# Pairing a minibinder with a β-sheet edge of a DUF6898 domain-containing protein

An exposed β-strand offers backbone hydrogen bonds, but a partner must also accommodate the side chains on both faces of the sheet. In this DUF6898 domain-containing protein from Pseudomonadota, those side chains mixed hydrocarbon surfaces with charged groups that are costly to remove from water.

Target sequence: MASTPQDVIIEFITIGNAVKVTAVCTVTGREVSIVGDPKASKKELENLAVRKLAYVLQKDAEKNAPSGGKGILA

Starting 76-residue minibinder: GYVEPLSYETIIYFKGFNVNPDDRREVERVLREKLRLLRGFRLLSIRRMYYEDGEFRVEAIAERDGRRYLELIVIN

Structure prediction before any mutation:
Amino acid sequence: MASTPQDVIIEFITIGNAVKVTAVCTVTGREVSIVGDPKASKKELENLAVRKLAYVLQKDAEKNAPSGGKGILA
Amino acid sequence: GYVEPLSYETIIYFKGFNVNPDDRREVERVLREKLRLLRGFRLLSIRRMYYEDGEFRVEAIAERDGRRYLELIVIN
């Protein structure tokens, strides 16, 4: 099973000739947005937004660890 | 018939939510809470709830920033 957030909200809003797709992790409140072509499939746009959210959540977790280098991790 | 994929101004997918779709009062309570808390929508009315292609769907009118939206909410 992919390492995707389990409790998420995906919001599609049309703005002019674009669609804003926002993915929200309901546990942490972290959210990300992408802007896509409204002619692209919603599944493709959803996947992109969810992948961006997962990436940001992982980067947040890495920043809380000391540098990710060779230091002593307590 | 003719399909208009963007007739809804907002489409919202709830992924991984544990709500009993047969308990319509619980569905409404959960949606009202989560839409307001996480997306800032004030749920004004639910027009219908139904299944389509194995997905539970809610058609609703909601308000955000003084504007009304016709929303399609999909709970999976």

Initially, binder I11, Y13 and K15 made backbone hydrogen bonds with target F12, I10 and V8, respectively. Binder F14, F17, L38 and R39 gathered around target I9, and salt bridges reached target E11, E31 and E46.

All structures and effects were computed, and none was confirmed by experiment. Each trial was compared with the parent sequence, the best design up to that point. Residues belong to the binder unless marked as the target's.

## Trial 1: P5->W/I11->Y/G16->S

Applied to this binder, P5->W/I11->Y/G16->S was predicted to be highly detrimental to binding. I11 had paired with target F12 and rested against target K42, G16 had grazed target Q6 and D7, and P5 had lacked a lasting contact. Tyrosine may have crowded position 11, but the variant could not be placed reliably, leaving the cause open.

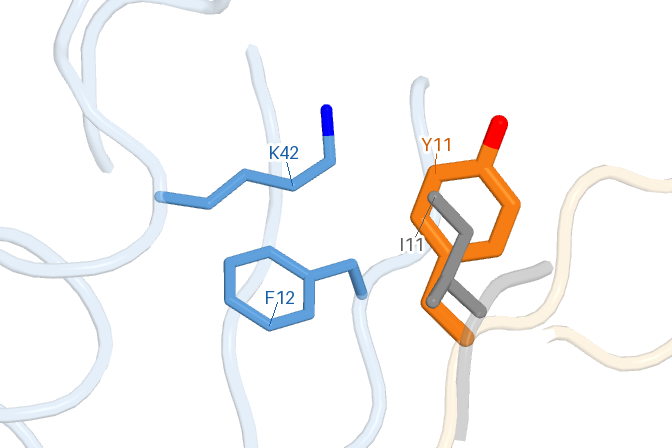
I11->Y beside target F12 and K42, with the old side chain gray, the new one orange and target residues blue. Only one of the repeated predictions is pictured each time, with dashes for its possible hydrogen bonds; some don't hold up in repeat predictions, and the text doesn't count them.

## Trial 2: G1->H/N18->E/F41->M

With G1->H/N18->E/F41->M introduced, binding was expected to weaken greatly. Of these loop residues, only F41 had reached the target, brushing its E11. No dependable binding geometry emerged, and such sparse contacts did not explain the loss.

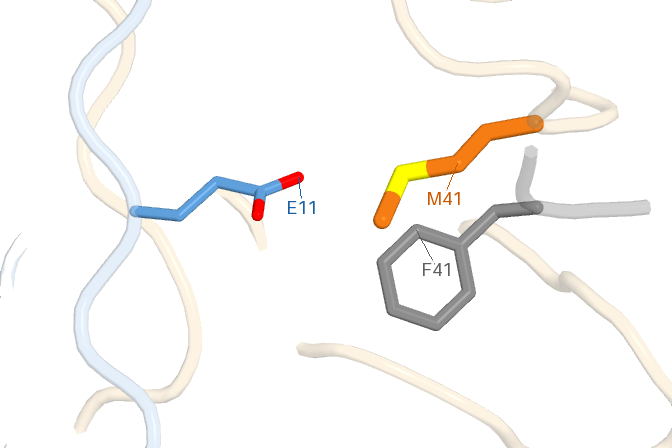
F41->M near target E11.

## Trial 3: Y13->R/K15->R/V30->T

After Y13->R/K15->R/V30->T, the binder showed rough parity in predicted affinity with the parent sequence, which was retained. Both arginines kept the backbone hydrogen bonds. R13 gave up packing against target F12 but joined R15 in a salt bridge to target E46, perhaps an even exchange. Position 30 stayed outside the interface.

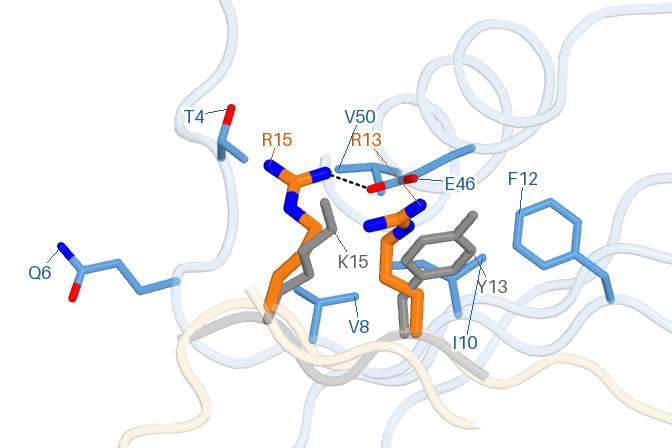
K15->R and Y13->R among target residues including V8, I10, F12 and E46.

## Trial 4: P5->F/I11->W/K15->R

As far as modelled binding went, P5->F/I11->W/K15->R was severely detrimental. No credible complex was obtained. Because R15 had been tolerated in trial 3, suspicion fell on the bulky tryptophan near target K42 or the replacement of P5. As in trial 1, the two could not be separated.

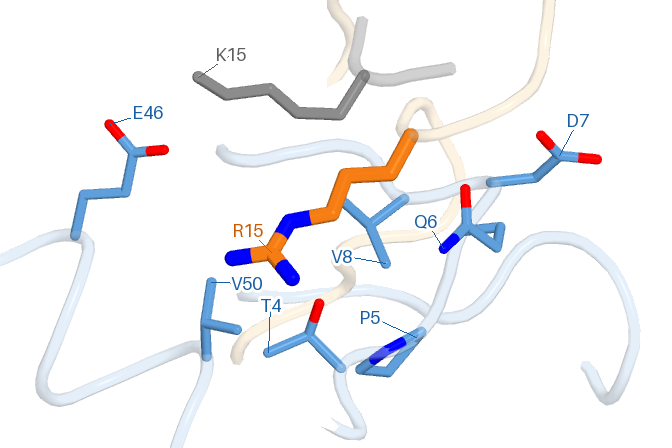
K15->R laid onto the earlier design's pose, near target Q6, V8, E46 and V50.

## Trial 5: E9->Y/K15->R/R64->N

Introduced into the binder, E9->Y/K15->R/R64->N gave a computed affinity that was badly compromised. E9 had only skimmed target F12, I13 and T14, whereas R64 had formed a salt bridge with target E11. Neutral asparagine could not preserve that ion pair, a plausible cause, although the variant's placement was uncertain.

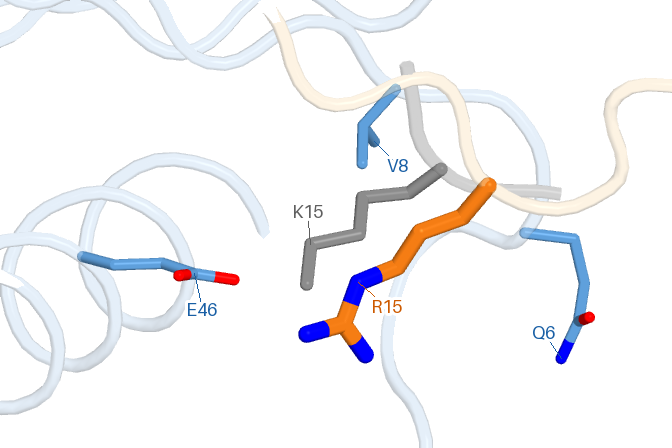
K15->R superimposed on the earlier design's pose, with target Q6, V8 and E46.

## Trial 6: K34->N

K34->N, when placed in the parent sequence, shifted predicted binding favorably and was carried forward. The lysine, in the first helix, had made no persistent contact, while asparagine lightly touched target I9 and T26. A shorter, uncharged side chain may have sat more easily beside this uncharged patch.

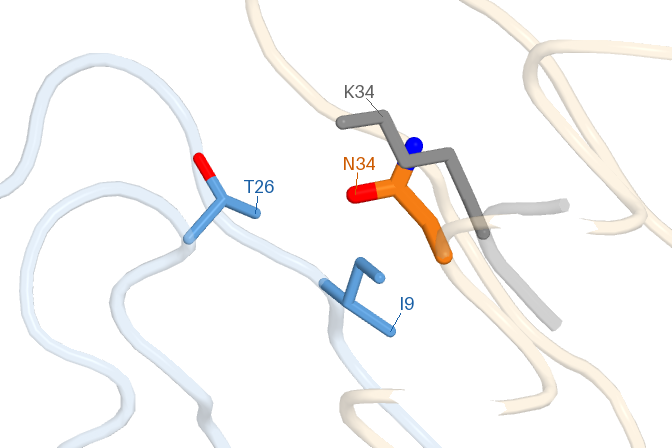
K34->N beside target I9 and T26.

## Trial 7: I11->T/E63->V/E71->P

I11->T/E63->V/E71->P was predicted to be beneficial for binding, and the variant became the parent sequence. T11 kept the backbone bond to target F12, while positions 63 and 71 remained off the interface. T10 gained hydrogen bonds to target E11 and the target F12 backbone, Y13 exchanged packing on target I10 for target K42, and R39 left target V24. Either a better-seated strand or the removal of two negative charges might have helped.

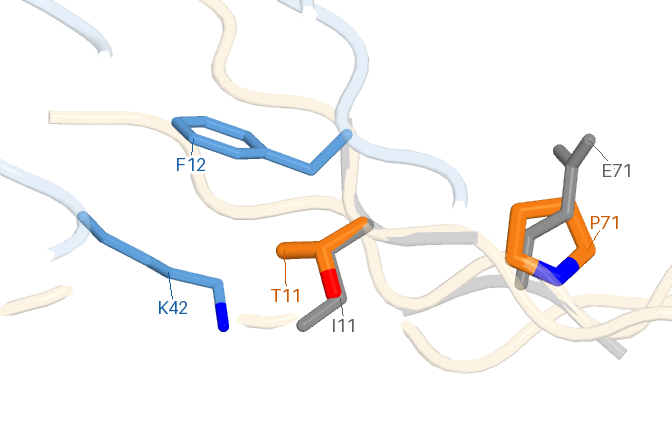
I11->T and E71->P, with target F12 and K42.

## Trial 8: V74->I

With V74->I introduced, binding was expected to stay about the same, and the mutation was not kept. Neither residue engaged the target. Changes elsewhere may have cancelled out: L37 gained packing against target V24, for example, while R39 lost its salt bridge to target E11.

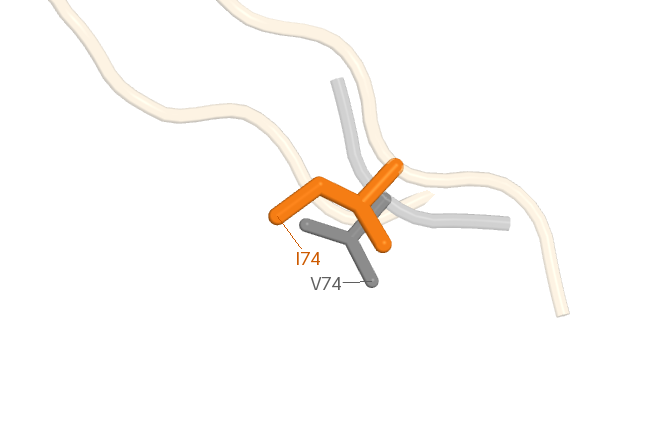
V74->I, with no target residue close enough to be drawn.

## Trial 9: Y13->V/R64->Y/Y69->W

After Y13->V/R64->Y/Y69->W, the binder showed a large loss in predicted affinity. Y13 had lain against target F12 and K42, R64 had paired with target E11, and Y69 had touched target I13. Shortening the first, neutralizing the second and enlarging the third could each have hurt, and no trustworthy structure distinguished them.

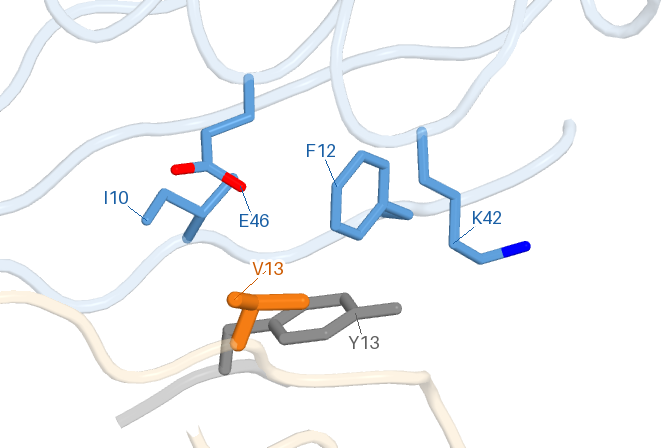
Y13->V among target I10, F12, K42 and E46.

## Trial 10: Y8->I/T10->S/F41->M

For modelled binding, Y8->I/T10->S/F41->M was beneficial, and all three mutations entered the parent sequence. I8 just reached target I13, S10 lost the threonine's hydrogen bonds, and M41 grazed target E11 as phenylalanine had. Meanwhile N34 settled against target I9, and L37 replaced L38 on target V24 and T26. This closer fit of the helix may have outweighed the lost bonds, though no single mutation could be credited. M41, also present in trial 2, was evidently acceptable here.

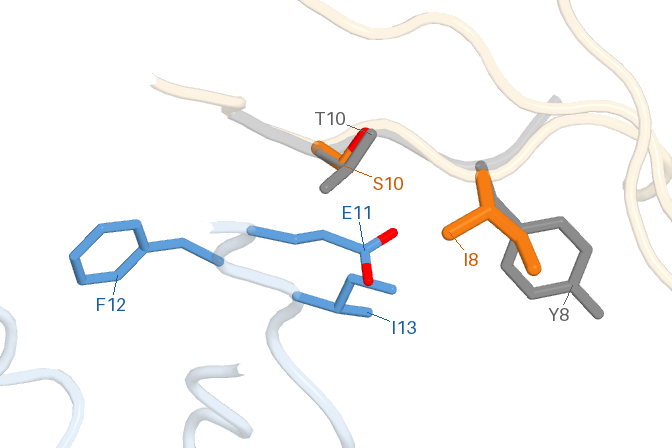
T10->S and Y8->I along target E11, F12 and I13.

## Trial 11: I12->Y/K15->R/N34->L

Introduced together, I12->Y/K15->R/N34->L left computed affinity severely compromised. I12 had packed against target E11 and N34 against target I9, but the variant found no convincing orientation. Given the earlier tolerance of R15, the ring at position 12 or the leucine at 34 seemed the likelier cause.

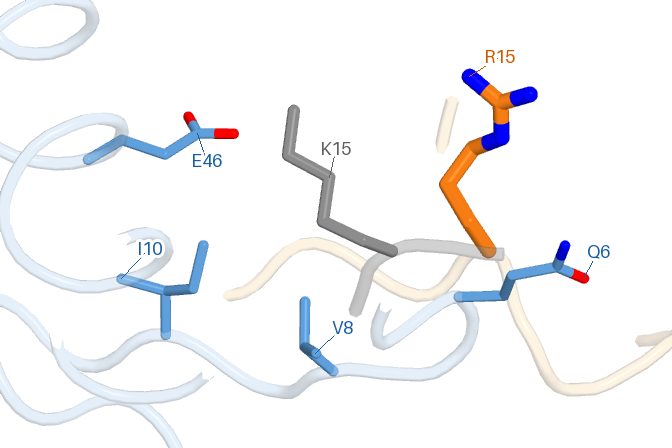
K15->R laid onto the earlier design's pose, with target Q6, V8, I10 and E46.

## Trial 12: S10->I/F14->W/G16->S

Placed in the parent sequence, S10->I/F14->W/G16->S shifted predicted binding very unfavorably. I10 met target E11, W14 stayed on target I9, and S16 remained marginal. However, the binder moved, separating T11 and Y13 from target K42 and I12 from target E11. Added bulk along the strand may have unseated it.

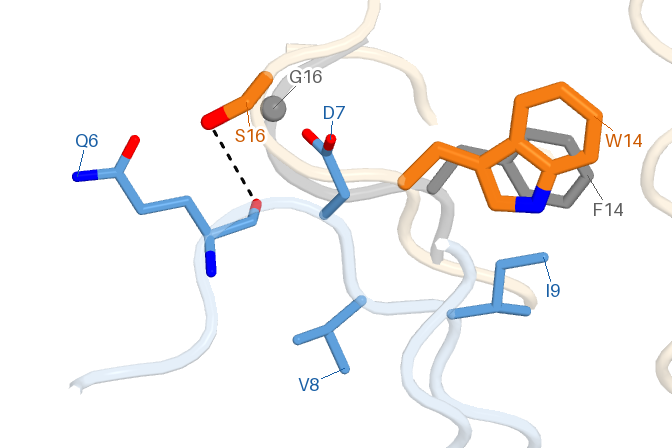
G16->S and F14->W beside target Q6, D7, V8 and I9.

## Trial 13: I12->F

Applied alone, I12->F was predicted to be strongly detrimental to binding. Phenylalanine still packed against target E11, and L38 gained contact with target V24, so the contacts did not account for the loss. The position may have needed isoleucine's compact, β-branched shape, which suits a strand, a reading consistent with trial 11.

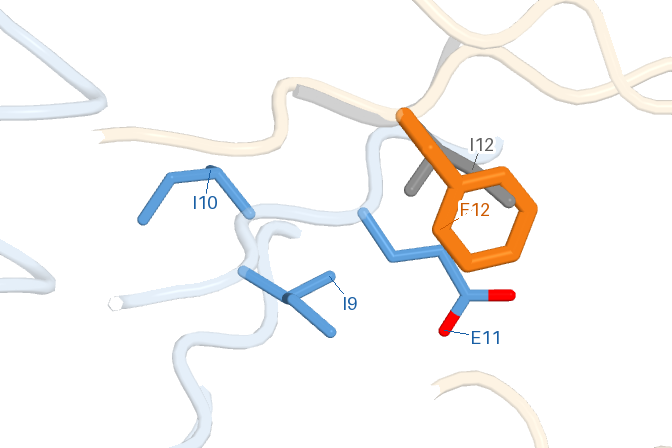
I12->F opposite target I9, I10 and E11.

## Trial 14: T11->L/K15->R/L37->R

With T11->L/K15->R/L37->R in place, binding was expected to change little, and the parent sequence stood. L11 kept its backbone bond and added packing against target F12, while R15 preserved the salt bridge to target E46. R37 still lay across target V24 and T26 and hydrogen-bonded to the latter's backbone. Its aliphatic stem apparently substituted for leucine, but the extra contacts brought no net benefit.

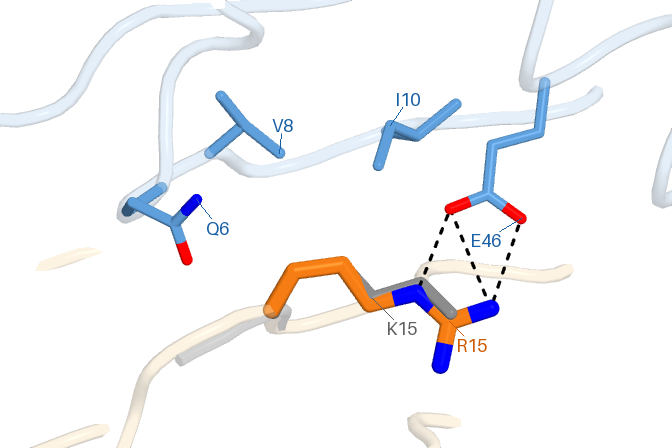
K15->R near target Q6, V8, I10 and E46.

## Trial 15: Y13->F/L38->A/R39->Q

After Y13->F/L38->A/R39->Q, predicted affinity fell far below that of the parent sequence. F13 retained the tyrosine's contacts, but A38 touched target V24 instead of target I9 and E11. Q39 reached target I9 and removed a positive charge near target K20, yet the binder shifted and L37 left target V24 and T26. Disrupted packing around the loop probably outweighed any electrostatic relief.

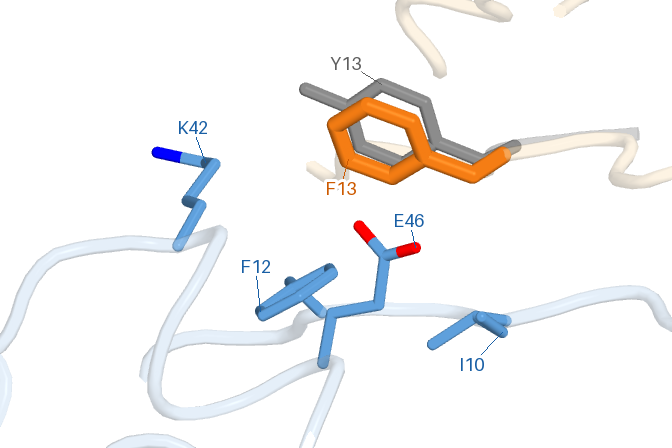
Y13->F among target I10, F12, K42 and E46.

## Trial 16: I8->L/I12->F/R64->P

As far as computed binding went, I8->L/I12->F/R64->P was highly detrimental. The complex could not be modelled with confidence. I12->F had been damaging alone and may have sufficed. Proline also removed the charge that paired with target E11 and, lacking an amide hydrogen, could have disturbed the binder's third strand.

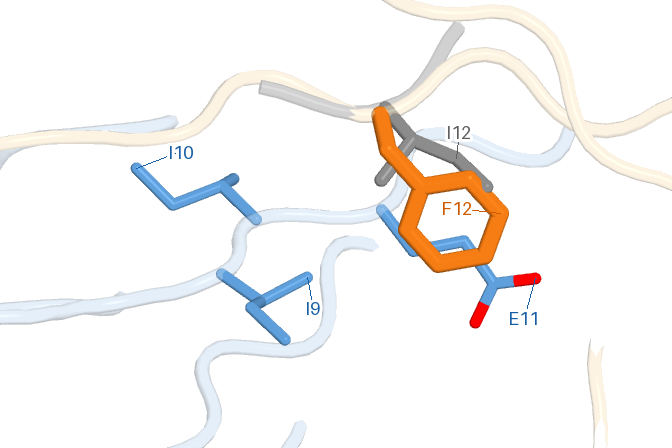
I12->F with target I9, I10 and E11.

## Trial 17: S10->R

Introduced into the binder, S10->R gave a predicted affinity that was greatly compromised. Where serine had merely brushed the target, arginine packed against target E11 and I13 and formed a salt bridge with the glutamate. E9 also gained a backbone bond to target T14, but T11 and Y13 lost target K42, as in trial 12. A large residue here may have favored one end of the strand at the expense of its middle.

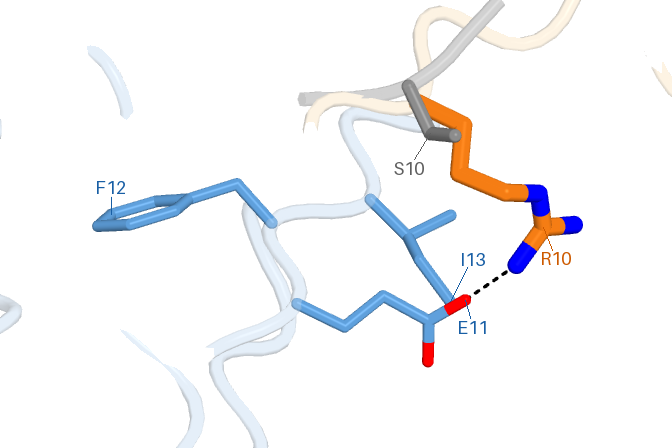
S10->R beside target E11, F12 and I13.

## Trial 18: I12->M/K15->E/R39->M

I12->M/K15->E/R39->M, when placed in the parent sequence, shifted modelled binding sharply for the worse. No reliable arrangement was found. Glutamate probably repelled target E46, the lysine's former partner, and M12 lacked β-branching. Removing the charge of R39 from beside target K20 did not compensate.

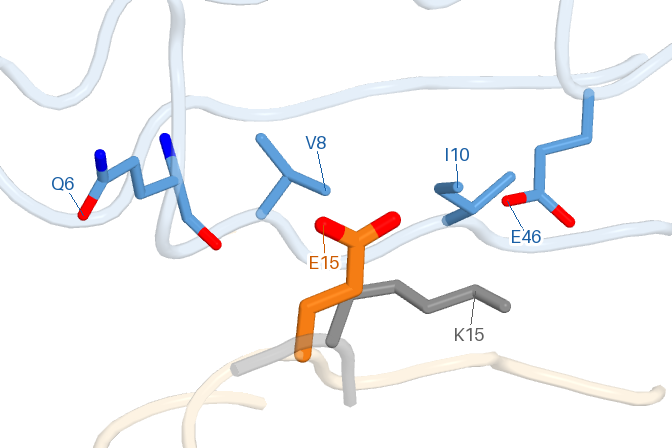
K15->E laid onto the earlier design's pose, with target Q6, V8, I10 and E46.

## The resulting design

The best design came from trial 10 and carried Y8->I/T10->S/I11->T/K34->N/F41->M/E63->V/E71->P. It was predicted to bind far better than the starting design, through a confidently modelled interface.

Final sequence: GYVEPLSIESTIYFKGFNVNPDDRREVERVLRENLRLLRGMRLLSIRRMYYEDGEFRVEAIAVRDGRRYLPLIVIN

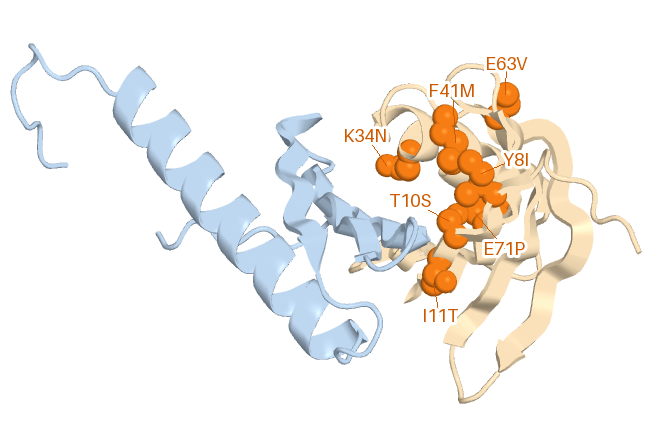
The whole final complex, with the target pale blue, the binder pale orange and side chains that differ from the start as orange spheres.

## What the target wanted from a binder

The predictions favored a strand pairing through positions 11, 13 and 15 with target F12, I10 and V8. Threonine or an aliphatic residue suited position 11, while aromatics there appeared only in failing combinations. Position 13 accepted a long side chain, tyrosine or arginine, and position 15 a lysine or arginine facing target E46. On the other face, the predictions favored a small residue at 10 and isoleucine at 12. Arginine at 10 and phenylalanine at 12 were the clearest things to avoid, each being harmful alone.

Around target I9, V24 and T26, the favored surface combined hydrophobic F14, F17, L37 and L38 with a short, neutral N34, the only mutation shown to help by itself. R64 supplied a countercharge for target E11. Replacing it, truncating L38 or reversing the charge at 15 accompanied large predicted losses, though always alongside other mutations. Overall, preserving the fit of strand and helix appeared to matter more than adding bulk or another salt bridge.